A nanobody against a nuclear transport factor 2 family protein from Providencia

The starting design was a 124-residue nanobody that met its target, a nuclear transport factor 2 family protein from Providencia, mainly through CDR2, with CDR1 and CDR3 on the flanks. All structures and binding outcomes described here were predicted, and none was measured. Numbering runs sequentially along each chain rather than following an antibody scheme.

Target sequence, possibly one domain of the protein: MTNAQWVTQALNVVLGEDIGSLSVAKQYFSDKYIQVVDGKQINFNEFIAHLQVLKEATESIVITIKSIAEGDGCVHTQHLAKATKKDGSISEFEVFACFQIEDGKIIGHVFNPVINL

Starting nanobody: QVQLQESGGGLVQAGGSLRLSCATSTHLYSLKSVAWFRQAPGKEREFVAVLDLSFGFTDYANSVKNRFTISRDNAKNTVYLQMNSLKPEDTAVYYCAASDEPSYWLNSDSYGNWGQGTQVTVSS

Here is the predicted structure of the unmutated complex.
């Protein structure tokens, strides 16, 4: 399985099918995980806590990969996240991300969310 | 305890614009989200817009998409709501809300800190 295929699976499972599951998230993400978004850094515990809030807020999240590439221990994605919320409303976000991988786990990433479509 | 102060409300003709400000008593990086809600007379308080500071998302109620823009100035610890193409239906008291915990963006019960509100009146 390539790093690109691994990240694709992680996005679909951790942010979609099994969103908020700690045991599932640990299969793809390192305990050392650090996320940086718009200058704000969060760790793995904060990341999983936020996913659990998203689980409570949504009926589903569907990930669509628009483009993906590997280089320098990193997987670069352009992907859409389509959230169907519990009140029935729909929001769609475009995300440009770089996922850093070490020892078969995602250890960090920098991404620029967010164009509401 | 975060203190929030709204400003920028007023009376405007339909089709006009206003920019609301929400000054926070703390660095924006210490917050998980900042949102705008509004309440028209006789109606429930409703979600308008949110800036999620953990994942960097913005989101909007369908009624205001493409007309309203939420933004921030980290140096001033201030969040803005730019309101364009205003309609009489936008007439309400606008409230700024903030959370330092992960929260459901659309649910007002998820926010522990609120401003006093600022009146926006849109005349036809």
């Amino acid at each position: 399985m390539t790093n690109a295929q691994w990240v694709t699976q992680a996005l679909n499972v951790v942010l979609g099918e099994d969103i908020g599951s700690l045991s599932v998230a640990k299969q793809y993400f390192s305990d050392k995980y650090i996320q940086v978004v718009d200058g704000k850094q969060i760790n793995f515990n904060e990341f999983i806590a936020h996913l659990q809030v998203l689980k409570e807020a949504t009926e589903s999240i569907v990930i669509t990969i628009k483009s993906i590439a590997e280089g320098d221990g990193c997987v670069h994605t352009q992907h859409l996240a389509k959230a169907t919320k519990k009140d029935g409303s729909i929001s769609e976000f475009e995300v440009f991300a770089c996922f850093q991988i070490e020892d078969g786990k995602i250890i960090g990433h920098v991404f620029n969310p967010v164009i509401n479509l | 305890q975060v203190q929030l102060q709204e400003s920028g409300g007023g009376l405007v003709q339909a089709g006009g614009s206003l920019r609301l400000s929400c000054a926070t008593s703390t660095h924006l990086y210490s917050l998980k989200s900042v949102a705008w809600f509004r309440q028209a007379p006789g109606k429930e308080r409703e979600f308008v817009a949110v800036l999620d500071l953990s994942f960097g998302f913005t989101d909007y109620a369908n009624s205001v998409k493409n007309r309203f823009t939420i933004s921030r100035d980290n140096a001033k610890n201030t969040v803005y709501l730019q309101m364009n193409s205003l309609k009489p239906e936008d007439t309400a008291v606008y409230y700024c809300a903030a959370s330092d915990e992960p929260s459901y963006w659309l649910n007002s019960d998820s926010y522990g800190n609120w401003g006093q509100g600022t009146q926006v009146t849109v005349s036809s």

At the centre, binder F55 lay between the target's strands and a helix, among Q35, I42, F47, H50, L51 and L54. Nearby, binder F57 rested on target F93 and V114, and binder D52 hydrogen-bonded to target H50. Salt bridges joined binder K32, D59 and R72 to target E46, K85 and D38, respectively. CDR1 made backbone hydrogen bonds to target K40, while CDR3 leaned on the helix. This design was the first lead, and each trial was made from, and compared with, the best design so far.

The first trial was L31->P in CDR1, where the leucine made a backbone hydrogen bond to target K40. Carrying this swap, the binder was predicted to bind worse than the current lead. It could not be placed reliably on the target. Proline lacks an amide hydrogen and restricts the backbone, so it may have disturbed the loop's approach to K40.

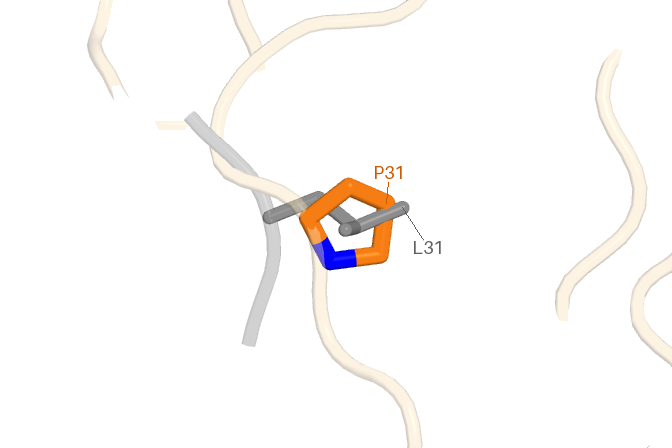
L31->P, with the old side chain in gray and the new in orange; target residues, blue in these close-ups, are too distant to appear here. The close-ups each come from a single predicted structure, whose polar contacts are dashed; only those that persist from model to model count as bonds in the text.

Next came F55->Y, at the CDR2 ring surrounded by target F47, L51, L54 and their neighbours. Predicted affinity following the swap turned out lower. No dependable pose emerged, but the added hydroxyl was plausibly a poor fit in this largely nonpolar pocket.

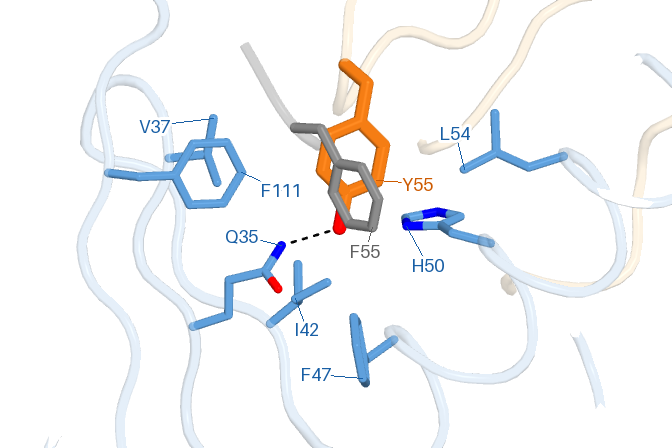
F55->Y with target Q35, V37, I42, F47, H50, L54 and F111.

S103->L changed a CDR3 serine that only grazed target V53. Following this swap, the binder was expected to bind about as strongly as before. Its placement was uncertain, so there was no evidence that leucine found a useful contact, and the serine stayed.

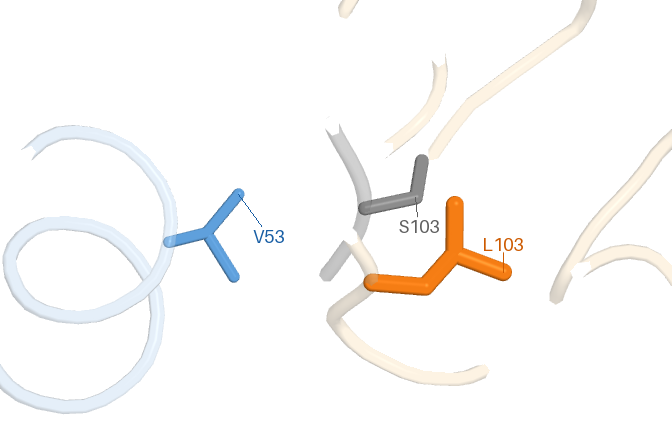
S103->L beside target V53.

D59->Y replaced a CDR2 aspartate that formed a salt bridge with target K85, hydrogen-bonded to S91 and touched F93. With tyrosine there, modelled binding got worse. The pose was unresolved, although losing the charge that paired with K85 is a likely cause.

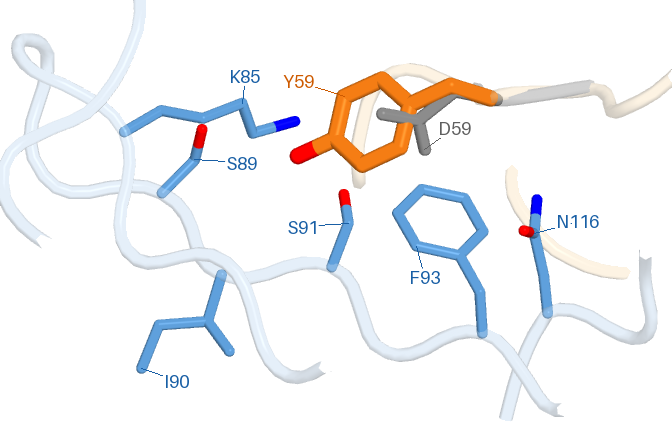
D59->Y laid onto the earlier design's pose, with target K85, S91, F93 and N116.

The following trial, S54->V, concerned a CDR2 serine that lay against target H50 and made a backbone hydrogen bond to Q35. Carrying valine, the binder was predicted to bind better and became the current lead. Both contacts persisted, and the adjacent binder F55 now reached target F111. A backbone bond needs no serine hydroxyl, and valine probably offered H50 a fuller nonpolar surface.

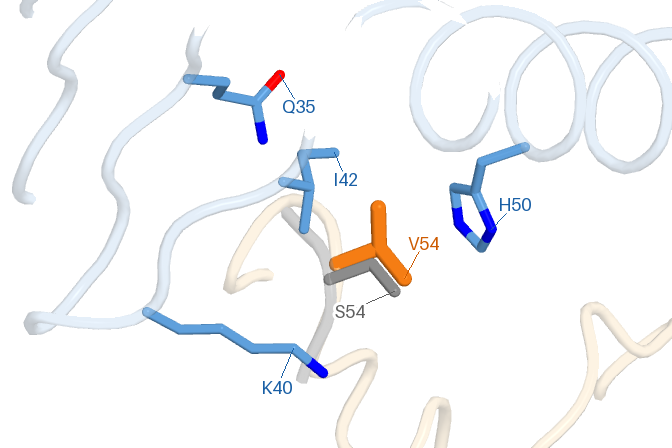
S54->V with target Q35, K40, I42 and H50.

D59->M and W105->M were then made together, replacing the binder's partner for target K85 and a CDR3 tryptophan that covered target L54. Computed affinity following the pair turned out far lower. No trustworthy complex was obtained. A salt bridge and a broad aromatic surface had been given up at once, and the cost cannot be divided between them.

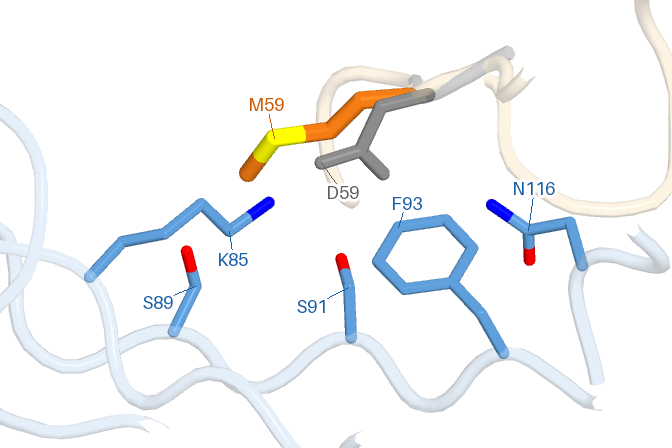
D59->M laid onto the earlier design's pose, with target K85, S91, F93 and N116.

P102->D altered a CDR3 proline resting on target V53. Following the swap, the binder was predicted to bind more strongly, and it took over as the current lead, retaining V54. The aspartate lay against target A49 and V53 and hydrogen-bonded to H50, a bond unavailable to proline's side chain and a likely source of the gain. Elsewhere, binder T58 and K65 gained hydrogen bonds to target N116 and the I90 backbone, though K65 also neared the like-charged K85. Binder F55 and Y104 lost touch with target F111 and V53, respectively.

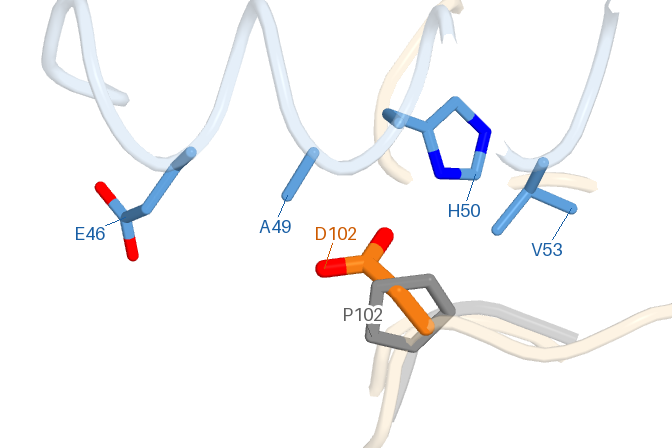
P102->D with target E46, A49, H50 and V53.

F57->E exchanged a CDR2 ring that sat on target L54, F93 and V114. When it came to this swap, predicted binding got far worse. The binder had no well-defined position, presumably because a carboxylate is costly to bury against such a hydrophobic patch and cannot replace the ring's surface.

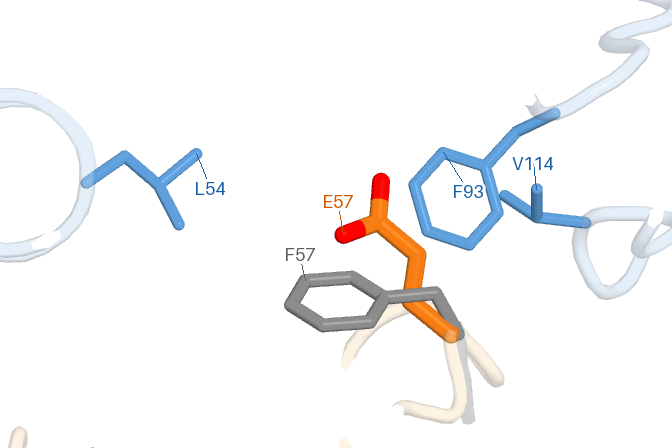
F57->E laid onto the earlier design's pose, with target L54, F93 and V114.

D59->T returned to the aspartate paired with target K85 and S91. Carrying threonine, the binder was expected to bind far worse than the current lead. Again the pose was doubtful. Since a small polar residue did not stand in for aspartate any more than tyrosine had, the negative charge was probably what mattered.

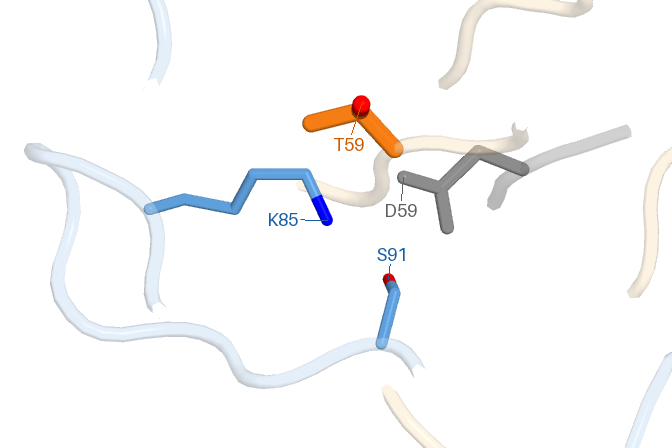
D59->T with target K85 and S91.

Y29->F and L106->E were tried together. In CDR1, Y29 lay along target G39 and K40, with hydrogen bonds to the D38 backbone and, through its own backbone, to K40; in CDR3, L106 had no lasting target contact. Modelled affinity following these swaps turned out higher, and both entered the current lead. F29 gave up the bond to D38 but lay across D38, G39 and K40 and kept the backbone bond, while E106 formed a salt bridge with target K85. Binder D59 and Y60 gained contacts with target N116, as T58 lost a hydrogen bond there and F57 left target V114. Binder K65 also drew away from K85. The new salt bridge is an appealing explanation, but neither swap was tested alone.

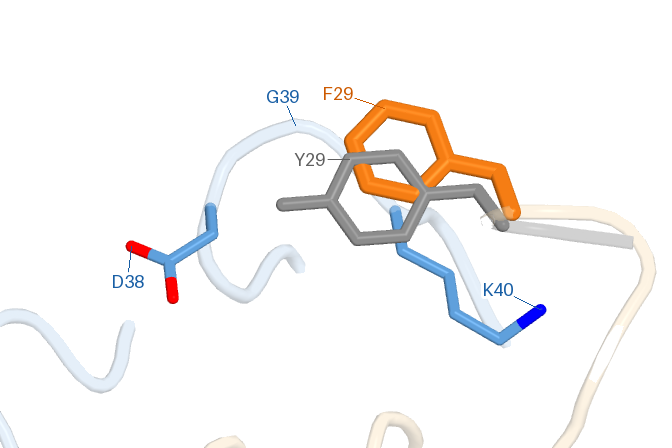
Y29->F with target D38, G39 and K40.

F55->W revisited the central ring, then touching target Q35, F47, H50, L51, L54 and F111. Following this swap, the binder was predicted to bind more weakly. Tryptophan kept those neighbours, reached target L15, and added a hydrogen bond to Q35 and a backbone one to V114. However, binder V54 lost its backbone bond to Q35, and binder D52 and F29 no longer rested on target H50 and G39. The bulkier ring may have displaced its surroundings. Together with the tyrosine result, this suggested a pocket sized for phenylalanine, where extra contacts need not mean a better fit.

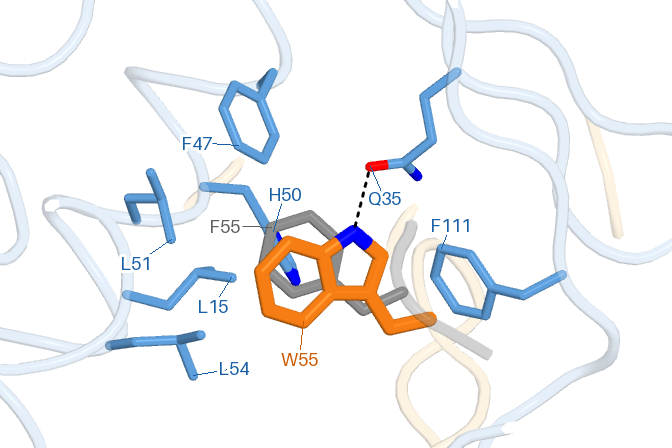
F55->W with target L15, Q35, F47, H50, L51, L54 and F111.

F29->E replaced the ring lying over target D38, G39 and K40. As for this swap, computed binding got worse. Of those contacts, glutamate retained only the backbone bond to K40, and it formed no salt bridge with that lysine. The position seemed to need a flat surface more than a charge.

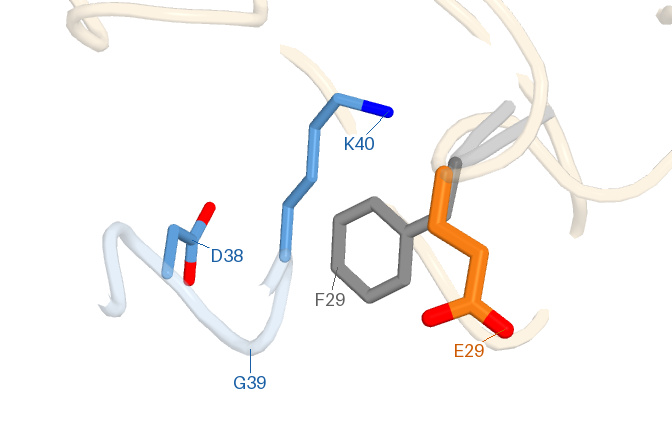
F29->E with target D38, G39 and K40.

S103->N changed the serine at the fringe of target V53. Carrying asparagine, the binder was predicted to bind far worse than the current lead. The new side chain still only brushed V53. Binder D59 lost its bond to target N116, binder D52 stopped resting on H50, and binder D102 shifted from A49 toward H50 and V53. These small rearrangements do not readily explain so large a drop, particularly as leucine had been neutral in an earlier lead.

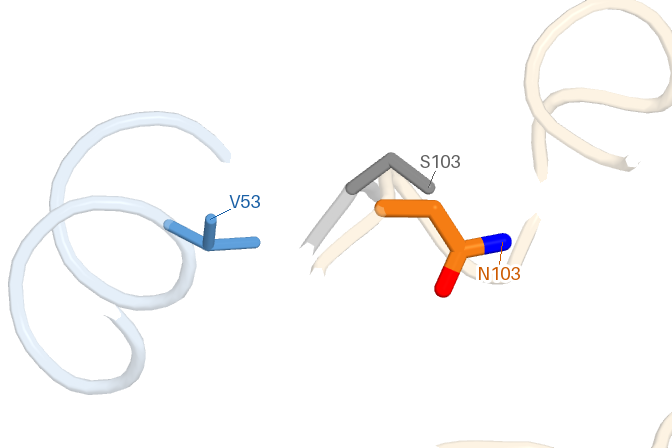
S103->N beside target V53.

Y104->D removed a CDR3 ring that leaned on target A57. Predicted affinity following the swap turned out far lower. No credible pose was found, but a short, charged side chain would be expected to cover this nonpolar part of the helix poorly.

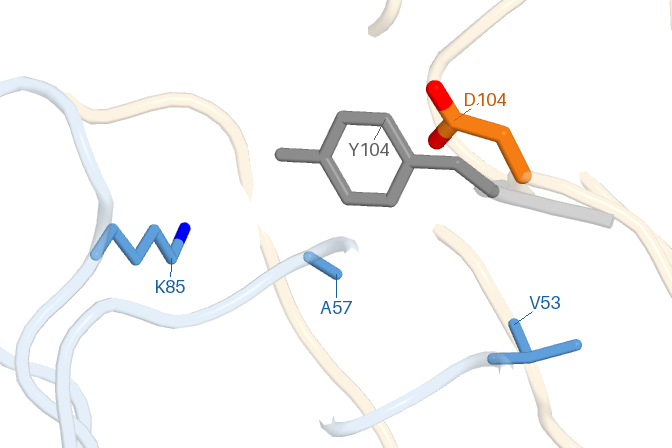
Y104->D with target V53, A57 and K85.

K32->Y altered a CDR1 lysine that, despite its initial salt bridge, no longer contacted the target consistently. Following the swap, the binder was expected to bind about as strongly as before. Tyrosine just skimmed target E46, while binder D102 and W105 gained contacts with H50 and D102 left A49. The position appeared peripheral, and the lysine was kept.

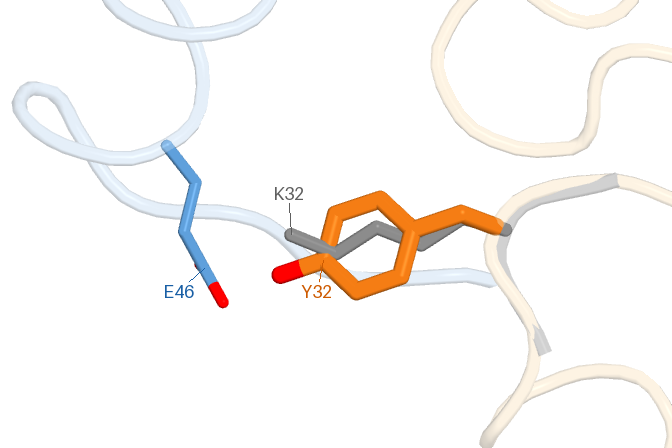
K32->Y beside target E46.

The best design overall combined Y29->F, S54->V, P102->D and L106->E. It was predicted to bind far better than the start, with a confidently modelled interface.

Final nanobody: QVQLQESGGGLVQAGGSLRLSCATSTHLFSLKSVAWFRQAPGKEREFVAVLDLVFGFTDYANSVKNRFTISRDNAKNTVYLQMNSLKPEDTAVYYCAASDEDSYWENSDSYGNWGQGTQVTVSS

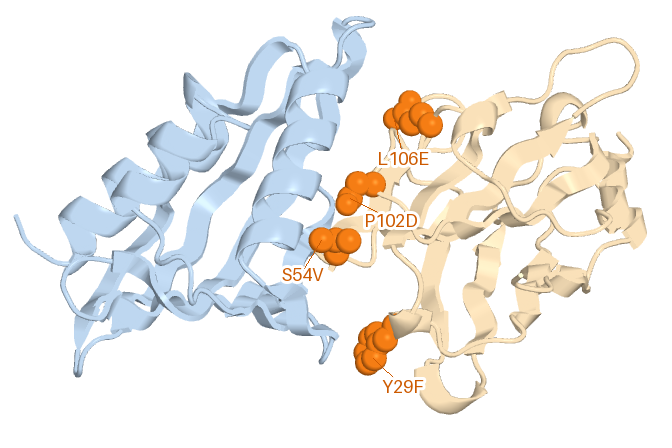
The final complex, with the target in pale blue, the binder in pale orange and side chains that differ from the start as orange spheres.

For this target, the predictions favor a hydrophobic centre with well-placed acids around it. Binder position 55 suits phenylalanine, rather than tyrosine or tryptophan, in the pocket lined by target F47, H50, L51, L54 and F111, with valine beside it at 54. Aromatic side chains at binder 29, 57 and 104 cover the target's D38 to K40 stretch, F93 and A57, respectively, and acids should be avoided at all three. The predictions also favor aspartate at binder 59 for target K85 and at 102 for target H50. Binder E106 beside K85 and W105 over target V53 and L54 belong to the preferred interface, though neither was tested separately. Proline at binder 31 and asparagine at 103 are disfavored, while tyrosine at 32 and leucine at 103 offer no predicted gain.